Designing a minibinder against UPF0102 protein A3A16_03965

The target is UPF0102 protein A3A16_03965 from the Parcubacteria group, possibly a single domain of it: MIHKSDIGKLGEDLACEYLKNKGYKIIERNFRRKWGELDIIAKDPKNVLVFIEVKTLRFGNSAIAELFNAANQLLPEENLTAAKLKKLKRTASLYAGNHQELINDKKGWRIDLVAIKLFSEENYQINHIENIEY

The starting binder has 87 residues: MATEHNFLSVKNALGARLFIEYSNTGEYVEFDITIRNPDGTEASPIARFYRETLEVEVDGFDELPEADQAALRELARELREAARAAR

The predicted pose of the binder on its target:
């Protein structure tokens, strides 16, 4: 079974399902403009505007082996590069400026990372990092 | 400071799907598990995995239906198998 061109789409679908189960409300997906792109735009359970970047990788080992590795406090998954985060912050700021009705009075907005390890179509691991910073 | 959440979705050999949110407390790894069995029943046990002994301790295990007990025993077996493979 081949997962080449569909990995990113599957990852975004899984991220959205995960976020909905955590009480997020999805506003839109795959926002694109000349000045940038945003994968998922949502409100968290406290009504905070959140921009979620999704990163999906395919793994060949078993999901339980990875659970065991995480239980032994192995090194965390990779983060976004500083350049990518800077561009995301700029794009998010422009979006927020054009949608001030979505802004929480006190918190404004944040950027999250959802990193997904796919072991098969049915088995996956999600590492969700709220409010990523450099 | 960033907040991190770890979540696993896996279908076991018995046909049960486990959704596991996990966190390491230092002494053990805490598992907040949702089990969805093939017959449509659901359970949400809390379990602890002790790295030193490779034991999985489940709150109220004896009070769980047989299918849920079986799913948790399978998880414990797989974790021990993974630990032995890691040497």
């Amino acid at each position: 079974m081949i997962h080449k061109s569909d990995i990113g789409k599957l990852g975004e679908d899984l991220a959205c399902e995960y976020l909905k189960n955590k009480g997020y409300k999805i506003i839109e997906r795959n926002f694109r403009r000349k000045w940038g792109e945003l994968d998922i735009i949502a409100k968290d359970p406290k009504n905070v505007l959140v921009f979620i970047e999704v990163k999906t990788l395919r793994f060949g080992n078993s999901a339980i082996a990875e659970l065991f590795n995480a239980a032994n406090q192995l090194l965390p998954e990779e983060n976004l590069t500083a350049a990518k985060l800077k561009k995301l912050k700029r794009t998010a700021s422009l979006y927020a400026g054009n949608h001030q009705e979505l802004i929480n009075d006190k918190k404004g907005w944040r950027i999250d990372l959802v990193a997904i390890k796919l072991f098969s179509e049915e088995n996956y691991q999600i590492n969700h990092i709220e409010n990523i910073e450099y | 400071m960033a907040t991190e959440h770890n979540f696993l979705s896996v279908k076991n050999a018995l046909g049960a799907r486990l959704f596991i949110e996990y966190s390491n407390t230092g002494e053990y790894v805490e598992f907040d598990i949702t089990i969805r069995n093939p017959d449509g029943t659901e359970a949400s046990p809390i379990a602890r995995f002790y790295r030193e002994t490779l034991e999985v301790e489940v709150d109220g295990f004896d009070e769980l239906p047989e299918a849920d007990q079986a799913a948790l025993r399978e998880l414990a077996r797989e974790l021990r198998e993974a630990a032995r493979a890691a040497r």

The binder's first strand pairs with a target strand running from N123 to E130. Binder side chains also reach two helical patches on the target, one at Y18 and K22 and another around I64, L67 and F68. All structures and binding effects here are computed and may be mistaken. Each variant is compared with the parent, the best design so far, and edit positions always refer to the binder.

Binder N24, on the second strand, hydrogen bonds to the backbone of target A71. What follows from N to H at position 24?

Result: Predicted affinity holds about steady, and the parent stays. H24 bonds to the backbone of target A70 and rests against that residue, so one polar contact seems to substitute for another.

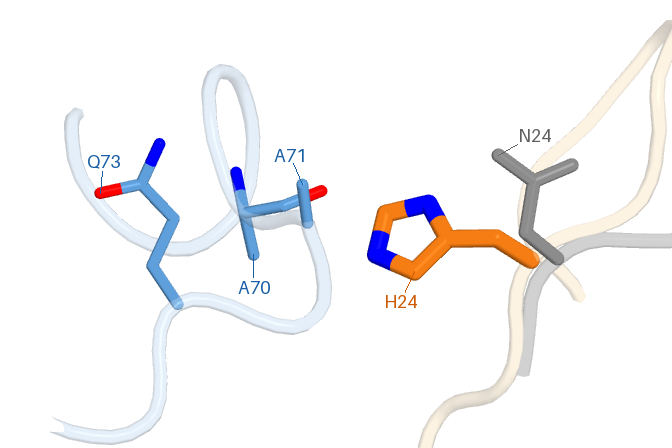
N to H at position 24 near target A70, A71 and Q73, with the old side chain gray, the new one orange and target residues blue, as in all close-ups. Dashes in these pictures mark polar contacts in a single prediction; the text follows the consensus of the predictions, so the two can differ.

In the binder's helix, L79 lies against target I64, L67 and F68. What does L to G at position 79 do?

Result: By the model, the variant is about as likely to bind, and it is not kept. G79 only grazes I64 and F68, but binder F31 now meets F68 and binder L75 meets I64. These neighbors may make up for the missing side chain.

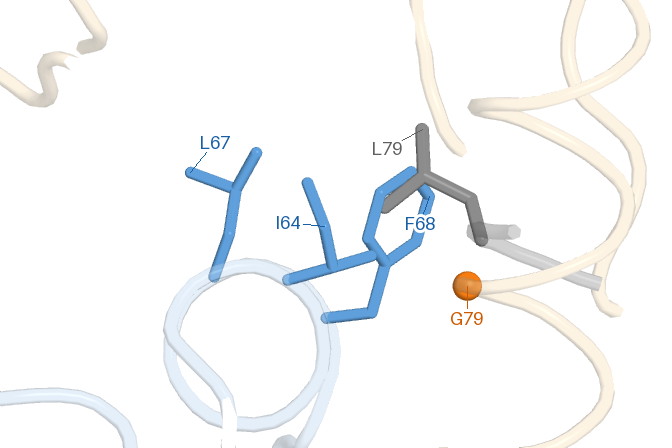
L to G at position 79, with target I64, L67 and F68.

On the first strand, binder V10 touches target A63 and N123, and K11 makes a backbone hydrogen bond to N123. How does the design fare with V to A at position 10 and K to P at position 11?

Result: Predicted affinity falls sharply, and the pair is rejected. The model finds no reliable placement for the binder. Alanine offers less nonpolar surface, while proline lacks a backbone NH and can disrupt strand pairing. Either could be responsible.

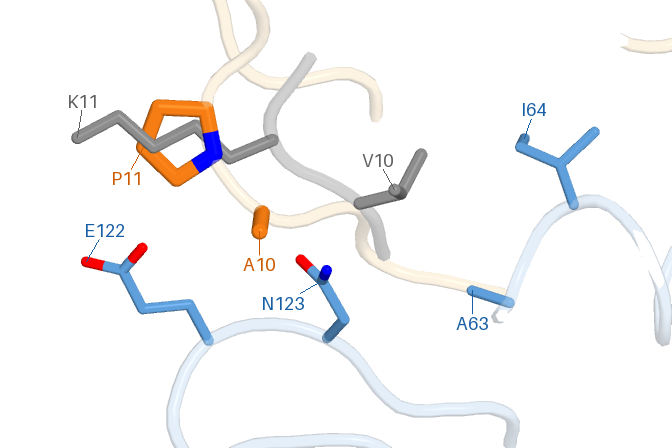
V to A at position 10 and K to P at position 11, overlaid on the parent's pose, with target A63, I64, E122 and N123.

Binder S9 pairs backbone to backbone with target Y124 and sits against it. What happens with S to F at position 9?

Result: There is little change in predicted affinity, so the parent stands. F9 keeps both interactions and also touches target E122, while the binder's hydrogen bonds to target N127 disappear. Gains and losses along the strand may cancel.

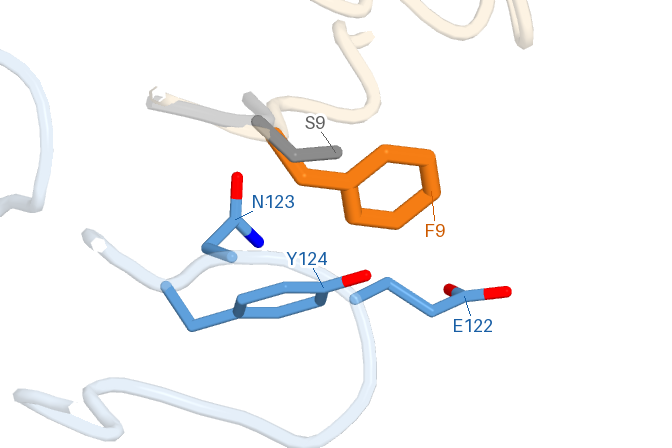
S to F at position 9, with target E122, N123 and Y124.

Binder T3 pairs with the backbone of target E130 and leans on that residue, while I46, on the fifth strand, has no lasting target contact. What comes of T to K at position 3 with I to T at position 46?

Result: The modelled chance of binding hardly moves, and neither edit is kept. K3 makes the same contacts, with no salt bridge to E130, and T46 stays clear of the target. The backbone probably does most of the work at position 3.

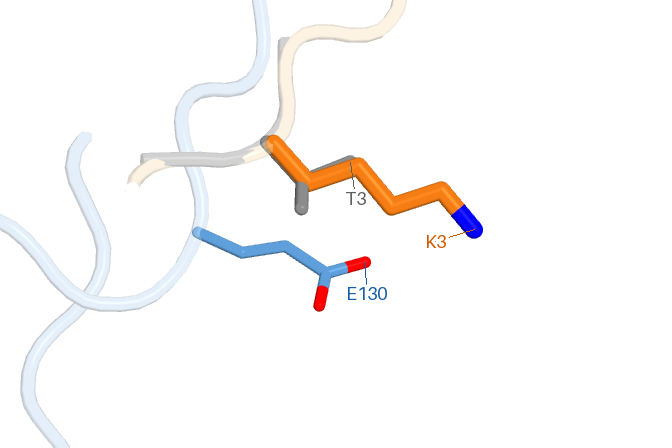
T to K at position 3, with target E130.

What about S to N at position 9, again replacing the serine paired with target Y124?

Result: Predicted affinity stays level, and the parent remains. N9 preserves the Y124 contacts and bonds to the backbone of target E122, as binder R17 loses its own bond there. This position appears tolerant, perhaps because serine, phenylalanine and asparagine all support the same backbone pairing.

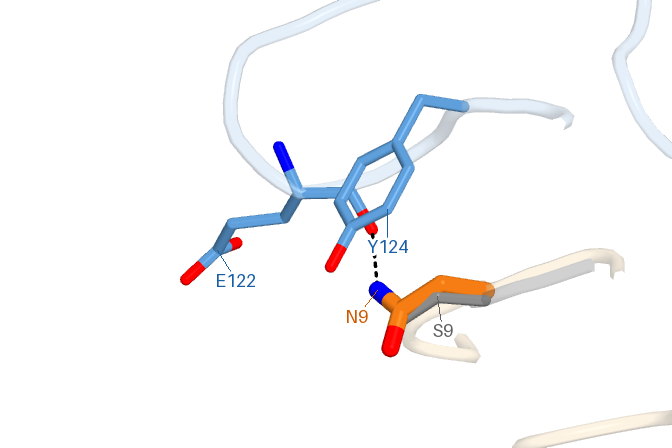
S to N at position 9, with target E122 and Y124.

The first strand's F7 nestles against target Y18, Y124 and I126 and pairs with the I126 backbone. What is the effect of F to V at position 7?

Result: The variant is less likely to bind, by the model, and is dropped. V7 retains the backbone pairing but loses the side-chain packing. Valine is probably too short to fill this largely aromatic hollow.

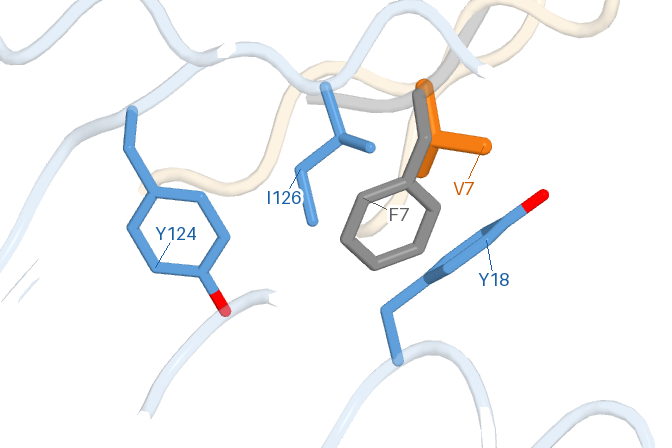
F to V at position 7, with target Y18, Y124 and I126.

In the binder's helix, E78 touches target I64, and L79 touches I64, L67 and F68. What do E to D at position 78 and L to F at position 79 do together?

Result: A large fall in predicted affinity rules the pair out. D78 still meets I64, but F79 misses F68, and binder Y22 loses its hydrogen bond to target Q125. Since glycine is tolerated at 79, crowding by the ring is more plausible than a need for leucine. Aspartate could also weaken the helix.

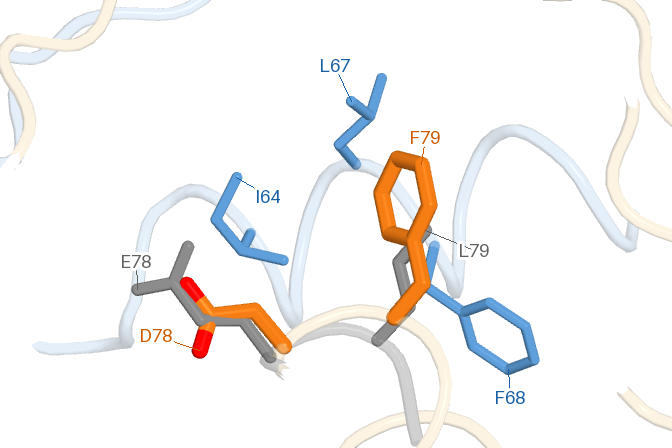
L to F at position 79 and E to D at position 78, with target I64, L67 and F68.

Binder F7 contacts target Y18, Y124 and I126, and its neighbor L8 contacts L67 and Q125. How do F to W at position 7 and L to I at position 8 compare?

Result: Predicted affinity falls, so the parent stays. I8 adds target A63 and E66 to its contacts, while W7 loses Y124. Valine at 7 also loses Y124, which suggests that phenylalanine has the better shape, although I8 may share the blame here.

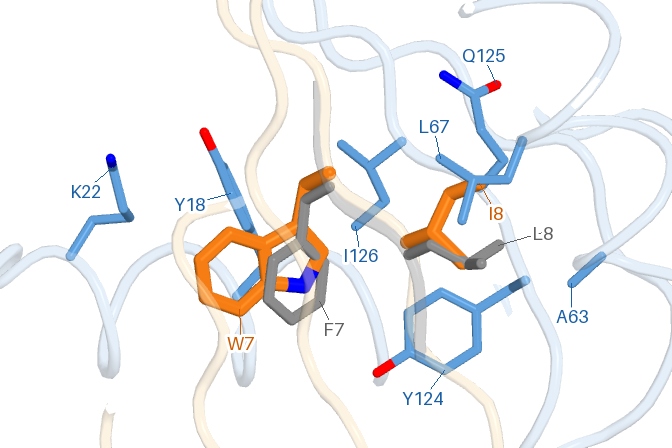
F to W at position 7 and L to I at position 8, with target Y18, K22, A63, L67, Y124, Q125 and I126.

On the first strand, binder H5 pairs with target H128, lies against H128 and E130, and hydrogen bonds to E130 and N127. Binder L79 meets I64, L67 and F68. What results from H to E at position 5 with L to M at position 79?

Result: The model makes this variant much less likely to bind, and it is discarded. M79 keeps leucine's contacts. E5 gains a hydrogen bond to target Y18 and a salt bridge with K22, but loses histidine's packing and brings a negative charge close to E130. That lost packing and repulsion are the likelier causes, though the edit is not tested alone.

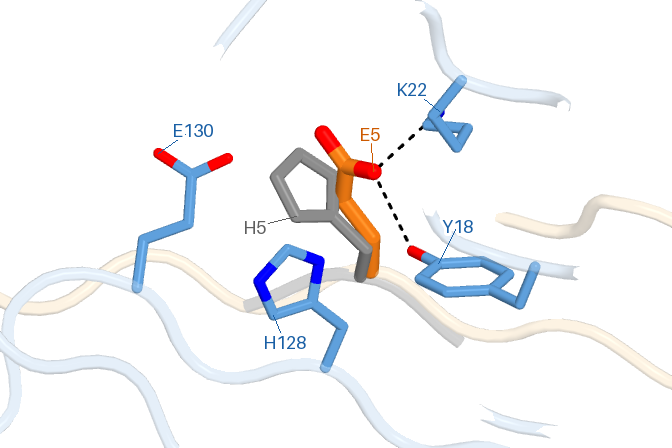
H to E at position 5, with target Y18, K22, H128 and E130.

Binder R51 sits in a loop and touches target N72. What does R to L at position 51 bring?

Result: Predicted affinity rises, and this variant becomes the parent. L51 has no consistent target contact, but the binder shifts so that its L8, V10 and I20 meet target F68. The benefit looks indirect, perhaps because removing a long, charged side chain lets the nonpolar surfaces settle together differently.

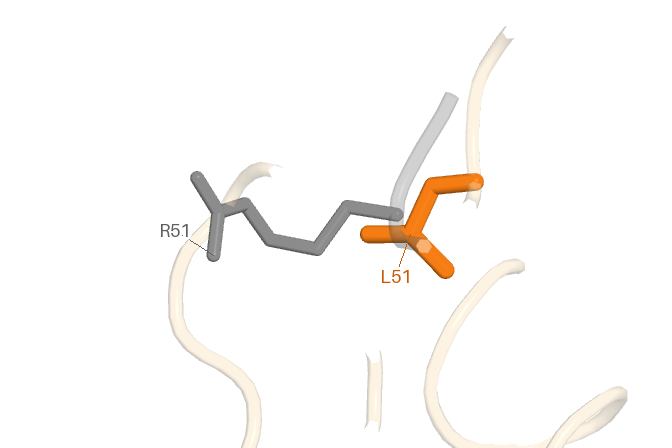
R to L at position 51, with the old binder overlaid on the new pose and no target residue near enough to draw.

Binder A13, in another loop, just brushes target I64. What follows from A to V at position 13?

Result: The variant is far less likely to bind, by the model, and is set aside. V13 makes no stable target contact, and the binder moves. Its H5 loses the pairing with target H128, and E4 replaces T3 opposite target E130. The branched side chain may strain the loop, but the contacts do not show how that would disturb the strand's far end.

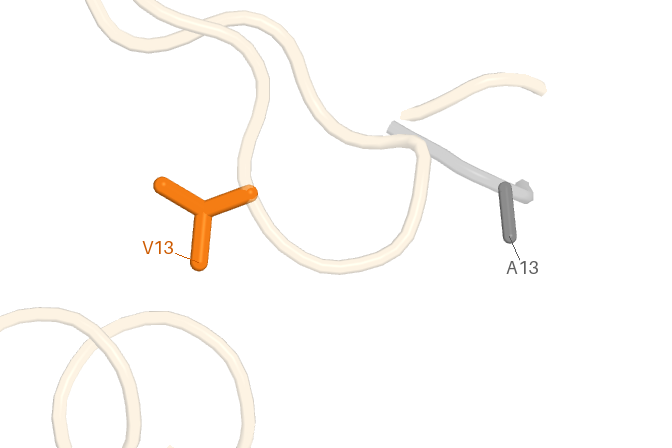
A to V at position 13, with the old binder overlaid on the new pose and no target residue within drawing range.

On the binder's second strand, R17 touches target E122 and forms a salt bridge with it, while E21 forms one with target K22. What happens with R to D at position 17 and E to V at position 21?

Result: Predicted affinity drops steeply, and both edits are rejected. Neither new residue holds on to the target, and the binder shifts, taking its L8 and V10 off target F68. Losing the complementary charges is a likely cause, but the two edits cannot be separated.

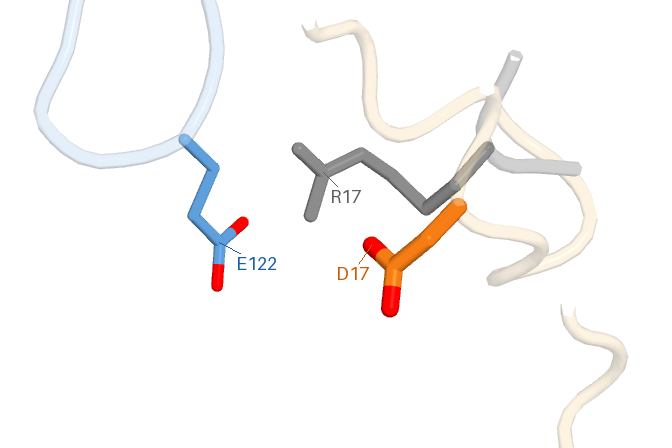
R to D at position 17, with target E122.

Binder F31, on the third strand, has no persistent target contact in the current parent. What does F to M at position 31 do?

Result: By the model, the variant is more likely to bind, and it takes over as parent, carrying L51 along. M31 reaches target L67. The pose shifts again, and binder L8, V10 and I20 leave F68, with L8 gaining target A63 and I64, and I20 gaining L67. Flexible methionine may fit this nonpolar face better than a rigid ring.

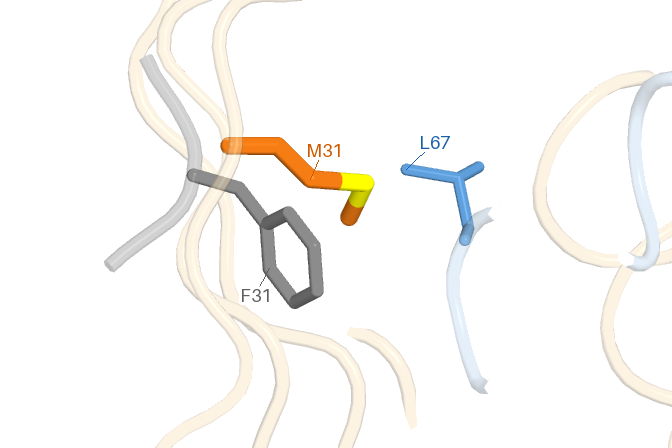
F to M at position 31, with target L67.

Nearby on the same strand, binder V29 rests on target L67. What comes of V to I at position 29?

Result: Predicted affinity is essentially unchanged, and the edit is not kept. I29 reaches both L67 and F68, but binder I20 and M31 lose L67, and L75 loses I64. The extra methyl group seems to redistribute the packing with little net gain.

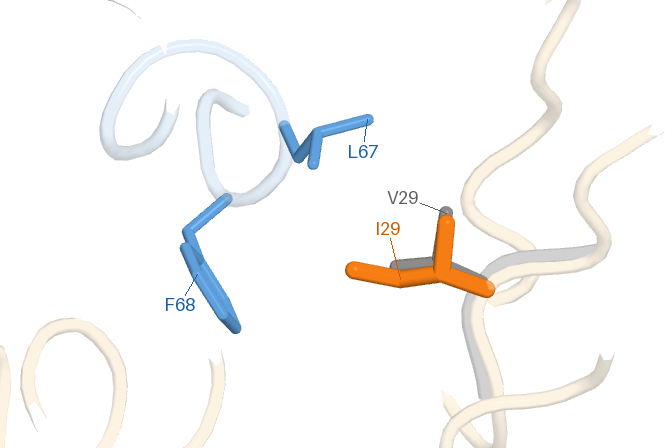
V to I at position 29, with target L67 and F68.

Binder R17 now lies against target E122 and bonds to its backbone, and E21 still bridges to target K22. How does the design respond to R to A at position 17 and E to R at position 21?

Result: It is much less likely to bind, by the model, so the parent stays. Both positions lose their target contacts. Alanine is probably too short to reach E122, and arginine shares the charge of K22. As before, either loss or both could matter.

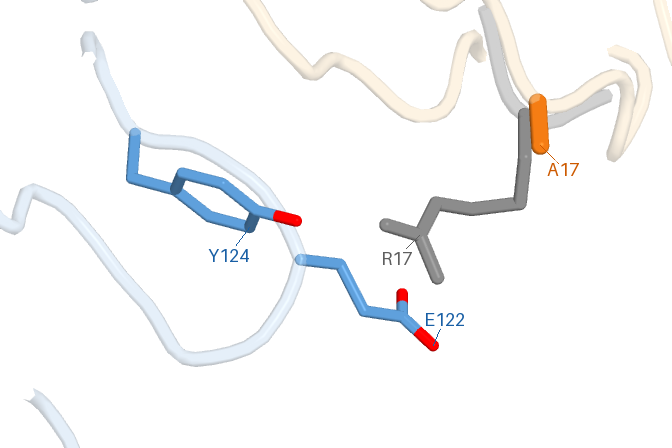
R to A at position 17, with target E122 and Y124.

Binder E21 forms a salt bridge with target K22, and V29 contacts target L67. What do E to D at position 21 and V to I at position 29 do together?

Result: Predicted affinity rises, and both edits are kept. D21 preserves the salt bridge, I29 reaches L67 and F68, and binder N24 gains a hydrogen bond to the L67 backbone. Binder I20, M31 and L75 lose the same contacts as with I29 alone. Because I29 alone makes little difference, the gain points to D21, by itself or in concert with I29. The shorter acid may hold the bridge in a better geometry.

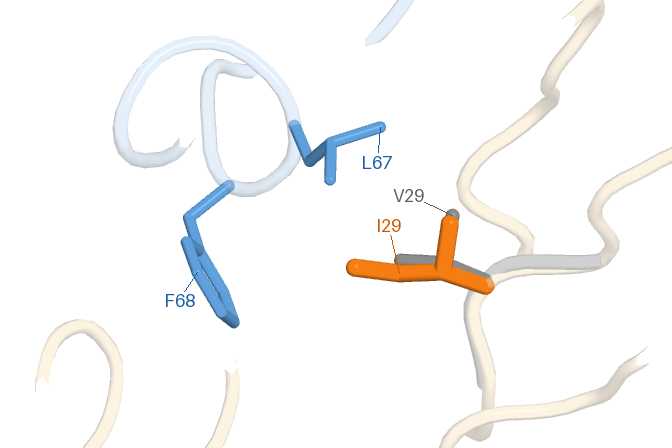
V to I at position 29, with target L67 and F68.

This variant is the best overall, with a predicted affinity far above that of the start and a confidently modelled interface. It carries D21, I29, M31 and L51, and in this pose L51 touches target F68.

Final sequence: MATEHNFLSVKNALGARLFIDYSNTGEYIEMDITIRNPDGTEASPIARFYLETLEVEVDGFDELPEADQAALRELARELREAARAAR

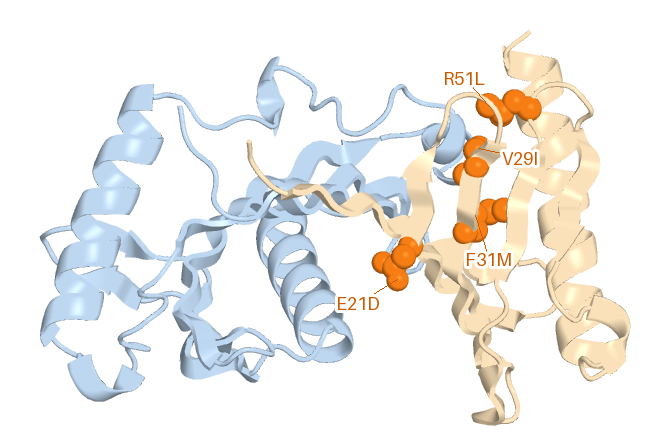
The final complex, with the target pale blue, the binder pale orange and side chains that differ from the start as orange spheres.

For this target, the predictions favor a binder strand whose backbone pairs with target Y124, I126, H128 and E130. Phenylalanine at binder position 7 suits the hollow formed by target Y18, Y124 and I126, and histidine at 5 lies well against H128 and E130. Positions 3 and 9 accept the substitutions tried. On the second strand, the favored designs keep arginine at 17 beside target E122 and an acid at 21, preferably aspartate alongside I29, opposite target K22.

The target's I64, L67 and F68 call for nonpolar partners, supplied by binder L8, V10, Y22, I29, F49, L51, L79, A82 and A83. The predictions also prefer leucine to arginine at 51 and methionine to phenylalanine at 31, even though direct contacts there come and go. They argue against valine at 7 or 13. With less certainty, since these edits come in pairs, they also warn against tryptophan at 7, proline at 11, an acid at 5, aspartate at 78 with phenylalanine at 79, and removing or reversing the charges at 17 and 21.